# Reading an Antibody Interface Mutation by Mutation: An Fv Against a TrmB Family Transcriptional Regulator

The target is a TrmB family transcriptional regulator from unclassified Thermoplasmata, and the binder is an antibody Fv with a heavy chain (HC) and a light chain (LC), each numbered sequentially along the chain shown.

Target sequence: MGALFKSEAKARIYLFLSVRGGALAYEIAKATCLHPSTIREALSEMCRDGQLERKKIANTGVKGAKRAGRSPYNYSAVPIRNIIKRHVEELESQFRAAIKGRKQSKE

Starting binder: VH: EVQLLESGGGLVQPGGSLRLSCAASGFTFSDAFMAWVRQAPGKGLEWVSRIDHDSSYIHYADSVKGRFTISRDNSKNTLYLQMNSLRAEDTAVYYCAGESGYYDDSGFLEFIDGLDHWGQGTLVTVSS VL: DIQMTQSPSSLSASVGDRVTITCRASQSISDDLAWYQQKPGKAPKLLIYKADDLQTGVPSRFSGSGSGTEFSLTISGLQPDDFATYYCQQSYSHPFTFGQGTKVEIK

Computed backbone of the complex, before any changes:
Amino acid sequence: MGALFKSEAKARIYLFLSVRGGALAYEIAKATCLHPSTIREALSEMCRDGQLERKKIANTGVKGAKRAGRSPYNYSAVPIRNIIKRHVEELESQFRAAIKGRKQSKE
Amino acid sequence: EVQLLESGGGLVQPGGSLRLSCAASGFTFSDAFMAWVRQAPGKGLEWVSRIDHDSSYIHYADSVKGRFTISRDNSKNTLYLQMNSLRAEDTAVYYCAGESGYYDDSGFLEFIDGLDHWGQGTLVTVSS
Amino acid sequence: DIQMTQSPSSLSASVGDRVTITCRASQSISDDLAWYQQKPGKAPKLLIYKADDLQTGVPSRFSGSGSGTEFSLTISGLQPDDFATYYCQQSYSHPFTFGQGTKVEIK
Repeated sequence: MGALFKSEAKARIYLFLSVRGGALAYEIAKATCLHPSTIREALSEMCRDGQLERKKIANTGVKGAKRAGRSPYNYSAVPIRNIIKRHVEELESQFRAAIKGRKQSKE
Repeated sequence: EVQLLESGGGLVQPGGSLRLSCAASGFTFSDAFMAWVRQAPGKGLEWVSRIDHDSSYIHYADSVKGRFTISRDNSKNTLYLQMNSLRAEDTAVYYCAGESGYYDDSGFLEFIDGLDHWGQGTLVTVSS
Repeated sequence: DIQMTQSPSSLSASVGDRVTITCRASQSISDDLAWYQQKPGKAPKLLIYKADDLQTGVPSRFSGSGSGTEFSLTISGLQPDDFATYYCQQSYSHPFTFGQGTKVEIK
């Protein structure tokens, strides 16, 4: 778990979403007892790293939306198989770059 | 009413140091993301640094890494930028900026990922 | 680092015109794009966040669109108060970056 998610907080978020099937940021913050800013940073990083997906919910018709102009995201877990595959591909890319750099420095 | 008030700008020689301060009021500073954004005379905006509510997430622009340190004191509602090893290209107006977030009817804080509060800036001039 | 390129660099327009400013990212940034307005000698002001969400207090003649790598800010019915410089900013990946700006001038 730590090698895939880099933190206990992110691992908890991933597990919660895997069971829940999807949630809004405030639902995740409530379930994990983490500060909303910590949740926002973790969710942003996890989406960028391919561990979560997010979809913007249309502002009209969204229950719980309190102000005009705000569109919440529904976050969901990317299947664990896809996360492992991406991690392996990244490690392979790093290895190829290191070999290429060594060949260039020998000139 | 939200206010961000920068101070500590001035004239400094290359290689020198300055510490900027930003006094905040009118929002819950201890929950906010805070940032420094700079603008060289006649140029565009450049993001400098950002810090989360408890300093757990801190990031810098590549141009300032290793020279600048962002910090905050939530007990004083104050944001800081320590600038060391200053260069002529650091000459700019430095803006304190932040995202205070939004509380819904249930009291849950949400962020919009946008800097919705800005100070008027403090000028830093690095010149020999 | 993600580079943000705005076009045009400047434009001249008349009151009542419809103007569109574009912003292109060097890689996908999902919808993590904000638009700021800045007048000479003043601090920037947030207009749009998350590509198309209007900040509280911003006139409805401002609208944003786009996702991925291409984004637009549109002003429908330009007013005297809208002559300013506009910046896009990505918040997808650190370090966050601004576009170089688009100056909107009176024709």

Every structure and binding effect described here is a computed estimate, not a measurement, and would need experiments to confirm it.

## HC CDR1 and the CDR3 loop

The first variant carries two mutations, HC Phe33→Tyr in CDR1 and HC Leu109→Pro in CDR3. In the starting design, Phe33 packs against target residues Ser37 and Glu41, while Leu109 rests on target Pro36. Owing to HC Phe33→Tyr and HC Leu109→Pro, the complex is predicted to strengthen, and both mutations enter the working design. Tyr33 now hydrogen-bonds to target Glu41 and packs on it and on Arg40; Pro109 keeps the contact with Pro36. The tyrosine hydroxyl probably suits this polar, charged patch better than a bare phenyl ring, but the two changes arrive together, so neither can be given the credit.

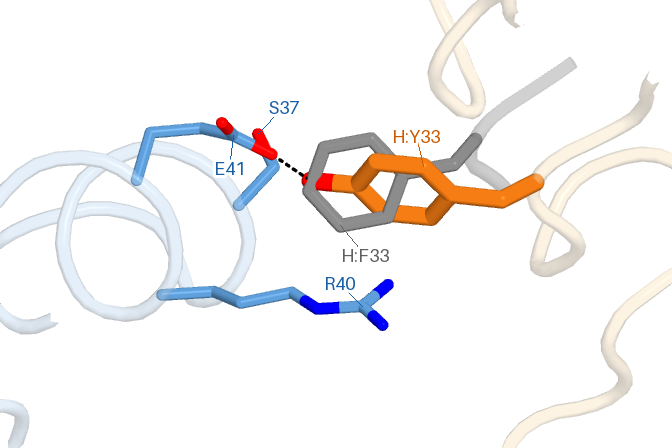
HC Phe33→Tyr near target residues Ser37, Arg40 and Glu41, with the old side chain in gray, the new one in orange and the target in blue. Here and below, any dashes link polar atoms that lie close in one sampled model; the text goes by what most predictions agree on, which may be fewer bonds.

The next variant is HC Asp105→Ser, also in CDR3. In the working design, Asp105 has no lasting contact with the target. HC Asp105→Ser was evaluated for its effect on binding to the target, and the predicted call is neutral; the working design stays as it was. Ser105 makes no lasting contact either. Elsewhere, HC Tyr33 adds packing on target Ser37, and HC Glu110 forms a salt bridge with target Arg67. Removing a negative charge probably costs little here because that charge has no steady partner in this pose.

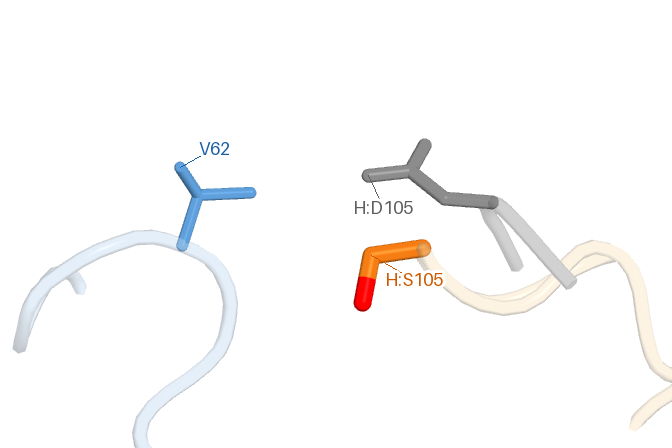
HC Asp105→Ser, drawn with target residue Val62.

HC Phe108→Leu changes a CDR3 residue that sits against the target's helices, where Phe108 packs on Ala25, Tyr26, Ala29 and Pro36. For the HC Phe108→Leu variant, predicted binding to the target persists about unchanged, and the working design keeps its phenylalanine. Leu108 holds on to only one of those four contacts, the one with Tyr26. Leucine is still hydrophobic, which may help it pass, but the contacts alone do not explain why so much lost packing appears to cost so little.

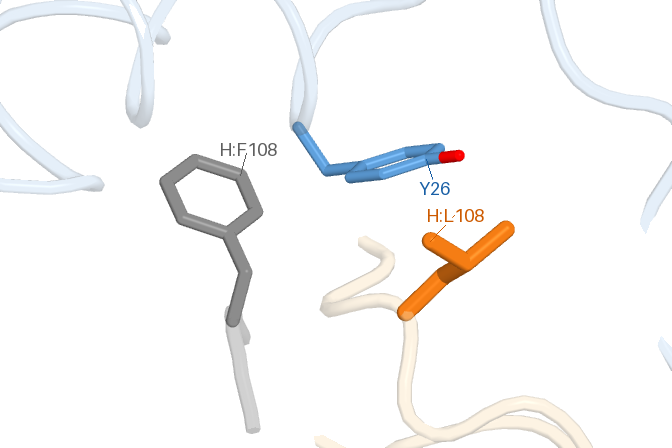
HC Phe108→Leu beside target residue Tyr26.

## HC CDR1 and CDR2 facing Glu41, and more of CDR3

Two mutations come together in the next variant, HC Tyr33→Leu in CDR1 and HC Arg50→Ala in CDR2. Tyr33 packs on target Arg40 and Glu41 and hydrogen-bonds to Glu41. Arg50 forms a salt bridge with the same Glu41, though it also sits close to the like charge of Arg40. The pair HC Tyr33→Leu and HC Arg50→Ala is predicted to impair binding, and by a large margin, so the working design is retained. The model settles on no reliable arrangement for this variant, so there are no new contacts to read. A plausible reason is that Glu41 loses both of its polar partners at once, yet the pair cannot show how much each one matters.

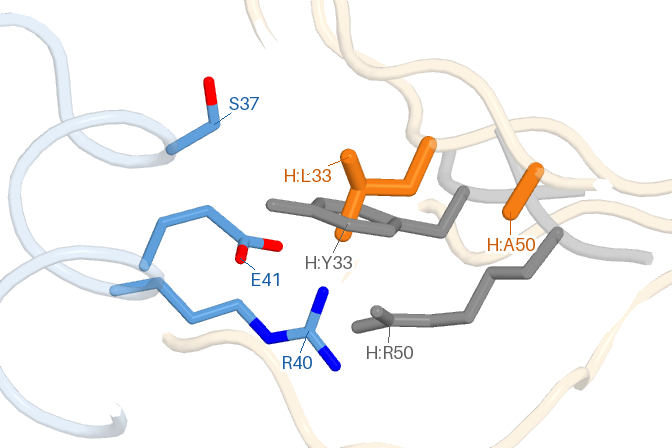
HC Tyr33→Leu and HC Arg50→Ala around target residues Ser37, Arg40 and Glu41.

HC Ser106→Val returns to CDR3, where Ser106 packs on target Tyr26. Quick pass on HC Ser106→Val: it seems binding-neutral by prediction, and the working design does not change. Val106 loses the steady contact with Tyr26, while HC Tyr33 gains packing on target Ser37. The small serine contact probably contributes little in this pose.

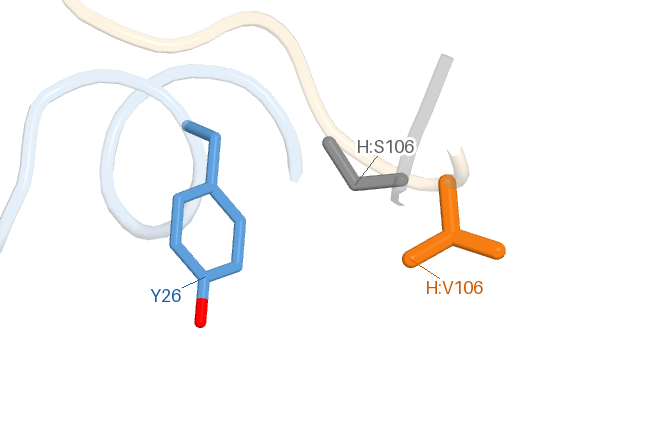
HC Ser106→Val beside target residue Tyr26.

HC Phe111→Leu affects a CDR3 residue that packs on target Arg40. With Phe111 mutated to Leu, target binding is predicted to be diminished, and Phe111 stays in the working design. Leu111 still packs on Arg40, but two neighboring contacts disappear: HC Tyr33 no longer packs on Arg40, and HC Glu110 no longer packs on target Arg70. LC Lys50 also comes close to the like charge of target Arg54. The likely reason is that leucine lacks the broad aromatic face phenylalanine offers to the arginine side chain.

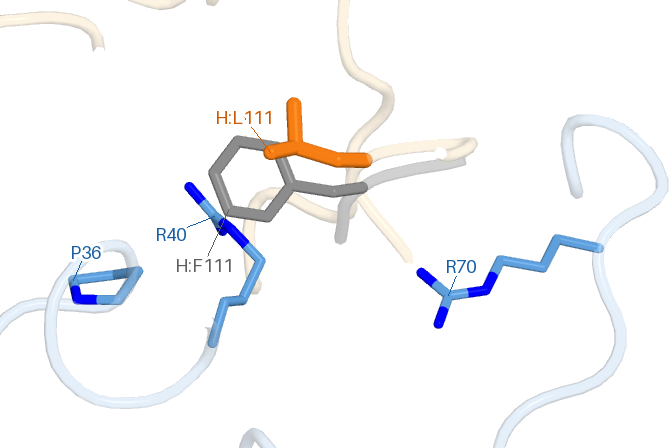
HC Phe111→Leu near target residues Pro36, Arg40 and Arg70.

## HC CDR2 and CDR1, with LC CDR3

HC Tyr57→Phe removes a hydroxyl from CDR2, at a residue that packs on target Thr38 and Glu41. Owing to HC Tyr57→Phe, the complex is expected to stay about as strong as before, and the working design keeps its tyrosine. Phe57 packs on Thr38 and Glu41 as its predecessor does, and on Ser37 as well. LC Tyr49 also gains a hydrogen bond to the backbone of target Arg70. Tyr57 makes no hydrogen bond to the target in the working design, which probably explains why its hydroxyl can go.

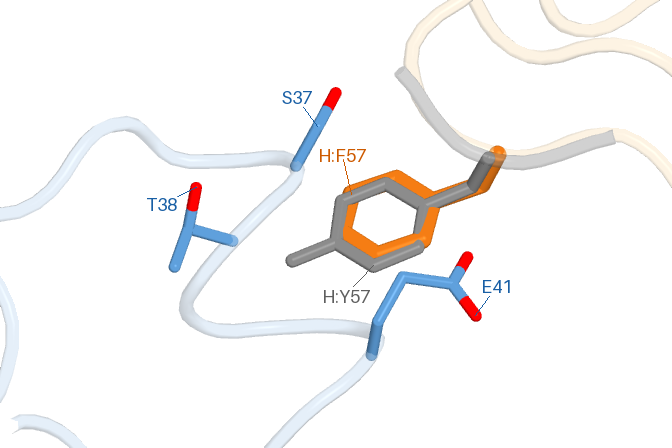
HC Tyr57→Phe over target residues Ser37, Thr38 and Glu41.

HC Tyr33→His changes CDR1 position 33 on its own. Tyr33 again starts with packing on target Arg40 and Glu41 and a hydrogen bond to Glu41. HC Tyr33→His was evaluated for its effect on binding to the target, and the predicted call is unfavorable; Tyr33 remains. His33 has only a marginal contact with Glu41, and the whole pose shifts. HC Phe108 and HC Pro109 now pack on Arg40, but the salt bridge between HC Glu99 and Arg40 is gone, and HC Asp52 lies near the like charge of Glu41. Histidine, though aromatic and polar, probably fails to replace tyrosine's combination of packing and hydrogen bonding to Glu41.

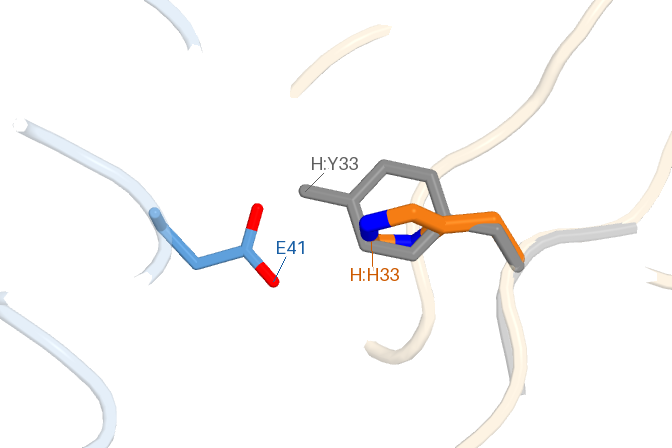
HC Tyr33→His beside target residue Glu41.

The next variant pairs HC Tyr33→Phe with LC Tyr92→Phe, in LC CDR3. Tyr33 has the Glu41 and Arg40 contacts already described; LC Tyr92 packs on target Arg48 and hydrogen-bonds to it through its own backbone. For the variant with HC Tyr33→Phe and LC Tyr92→Phe, predicted binding to the target deteriorates greatly, and both tyrosines stay. No dependable pose emerges, so the new contacts are unknown. The two mutations remove two hydroxyls, and losing the one that can serve Glu41 may matter, but the result cannot be divided between the positions.

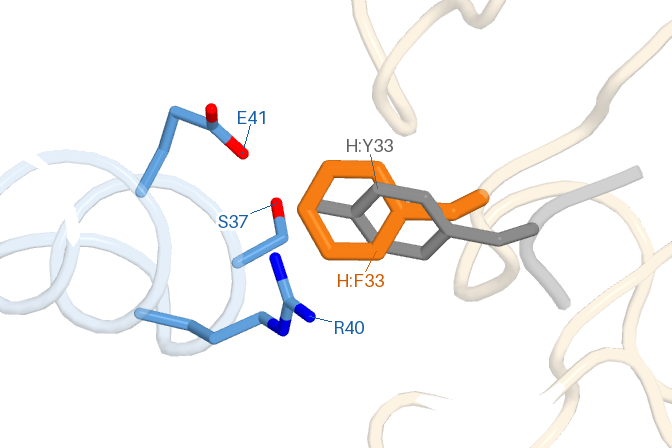
HC Tyr33→Phe, one of the variant's two mutations, near target residues Ser37, Arg40 and Glu41.

## LC framework position 49 and CDR2

LC Tyr49→Ser alters a framework residue next to CDR2. Tyr49 hydrogen-bonds to the backbone of target Gly69 and packs on target Arg70, both in a loop. LC Tyr49→Ser is predicted to improve binding, and Ser49 joins the working design. Ser49 itself has no steady contact with the target, so the predicted gain does not come from a new contact of its own. Its neighbor LC Lys50 gains a hydrogen bond to the backbone of target Ser71; perhaps a smaller residue at 49 gives that lysine more freedom.

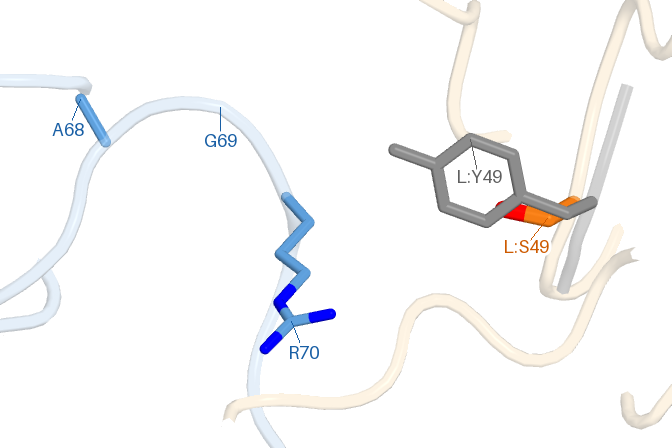
LC Tyr49→Ser facing target residues Ala68, Gly69 and Arg70.

LC Asp53→Lys reverses a charge in CDR2. Asp53 forms a salt bridge with target Lys56 and hydrogen-bonds to both the side chain and the backbone of target Ser71. Quick pass on LC Asp53→Lys: it seems to hurt binding badly, according to the prediction, and Asp53 stays. The variant has no trustworthy pose from which to read contacts. The probable cause is electrostatic, since a lysine here would meet Lys56 with repulsion instead of attraction.

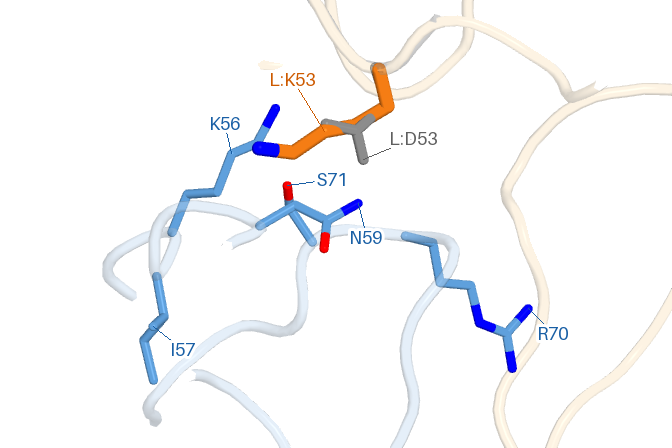
LC Asp53→Lys among target residues Lys56, Ile57, Asn59, Arg70 and Ser71.

Two mutations on different chains follow, HC Phe111→Ile in CDR3 and LC Lys50→Arg in CDR2. Phe111 packs on target Arg40. Lys50 packs on target Tyr73, hydrogen-bonds to the backbone of Ser71, and uses its own backbone to hydrogen-bond to Lys56. With HC Phe111→Ile and LC Lys50→Arg together, target binding is predicted to be greatly diminished, and neither is kept. Ile111 still packs on Arg40, and Arg50 retains all the contacts of Lys50 but now lies close to the like charge of Lys56. Hydrogen bonds from LC Ser30 to target Arg54 and from LC Asp53 to Ser71 are lost. Losing the aromatic ring at 111 may contribute, as the earlier leucine suggests, but the share of each mutation is unresolved.

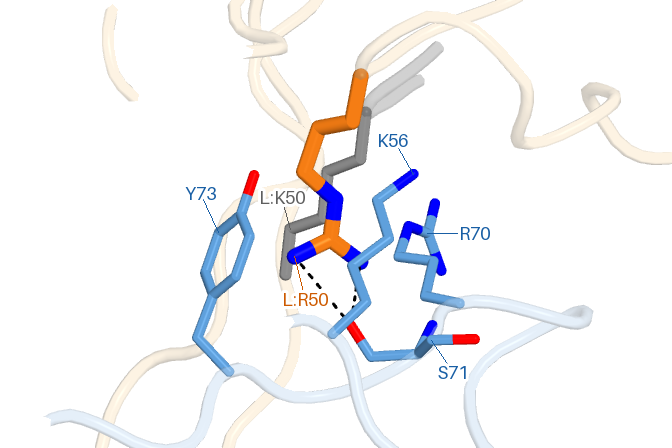
LC Lys50→Arg, one of the variant's two mutations, near target residues Lys56, Arg70, Ser71 and Tyr73.

LC Ser49→Phe puts a large aromatic residue at the framework position where serine has no steady target contact. Owing to LC Ser49→Phe, the complex is predicted to weaken greatly, and Ser49 remains. Phe49 does gain packing on target Arg70. In exchange, LC Lys50 loses its hydrogen bond to the Ser71 backbone, LC Asp31 its salt bridge with Lys56, and LC Ser30 its hydrogen bond to Arg54. The bulk of phenylalanine probably disturbs these neighbors more than its own contact repays.

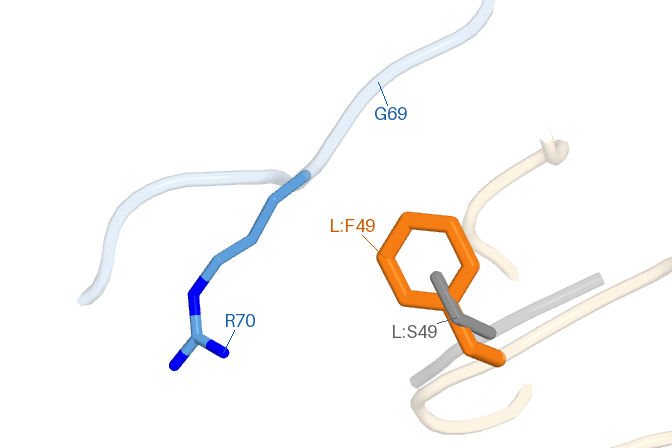
LC Ser49→Phe facing target residues Gly69 and Arg70.

## LC CDR1 against the helix and strand

LC Asp32→Phe replaces an acid in CDR1 that forms a salt bridge with target Arg54. LC Asp32→Phe was evaluated for its effect on binding to the target, and the predicted call is favorable; Phe32 enters the working design. Phe32 packs on target Cys47, Arg48 and Arg54, and the pose shifts. HC Asp104 now packs on target Pro72, HC Glu110 hydrogen-bonds to Tyr75, and HC Asp105 pairs backbone to backbone with Arg70. HC Tyr33 loses its packing on Arg40 and Glu41 but keeps the hydrogen bond to Glu41. The broader hydrophobic contact of the aromatic ring probably outweighs the lost salt bridge.

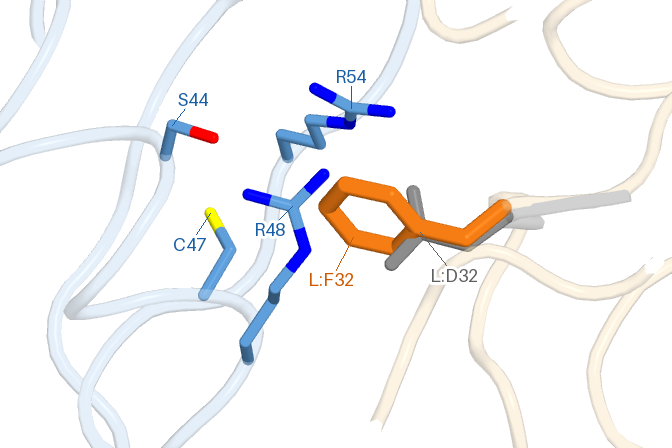
LC Asp32→Phe among target residues Ser44, Cys47, Arg48 and Arg54.

The best design overall is this last working design, which combines HC Phe33→Tyr, HC Leu109→Pro, LC Tyr49→Ser and LC Asp32→Phe. It is predicted to bind far more strongly than the start.

Final binder: VH: EVQLLESGGGLVQPGGSLRLSCAASGFTFSDAYMAWVRQAPGKGLEWVSRIDHDSSYIHYADSVKGRFTISRDNSKNTLYLQMNSLRAEDTAVYYCAGESGYYDDSGFPEFIDGLDHWGQGTLVTVSS VL: DIQMTQSPSSLSASVGDRVTITCRASQSISDFLAWYQQKPGKAPKLLISKADDLQTGVPSRFSGSGSGTEFSLTISGLQPDDFATYYCQQSYSHPFTFGQGTKVEIK

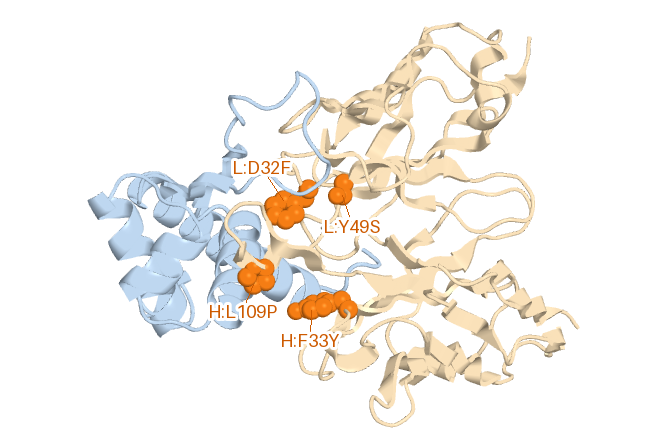
The whole final complex, with the target in pale blue, the binder in pale orange and the side chains that differ from the start as orange spheres.

## What this target wants from a binder

The predictions favor a tyrosine at HC 33, where it can hydrogen-bond to Glu41. Histidine alone is unfavorable there; leucine and phenylalanine also appear in poor variants, but each alongside another mutation. At HC 111 they favor phenylalanine against Arg40: leucine alone weakens the predicted complex, and isoleucine appears only in a losing pair.

On the light chain, the basic strand residues Arg54 and Lys56 favor acidic partners. Asp53 is the tested example, and reversing its charge is heavily penalized. Asp31 and Asp52 make similar salt bridges in the final model but are never mutated. An acid is not best everywhere, though: at LC 32 an aromatic ring that spreads over Cys47, Arg48 and Arg54 is preferred to aspartate. At LC 49 the predictions favor small serine over either tyrosine or phenylalanine, even though the larger residues touch the target more.

HC 57, 105, 106 and 108 tolerate the single substitutions tried, but those results predate the final pose, in which 105, 106 and 108 all contact the target. HC Pro109, HC Arg50, LC Lys50 and LC Tyr92 were changed only in combination, so their separate value remains open. The main things to avoid, as the predictions have it, are added positive charge opposite Lys56, bulk at LC 49, and the loss of tyrosine at HC 33 or of the aromatic ring at HC 111.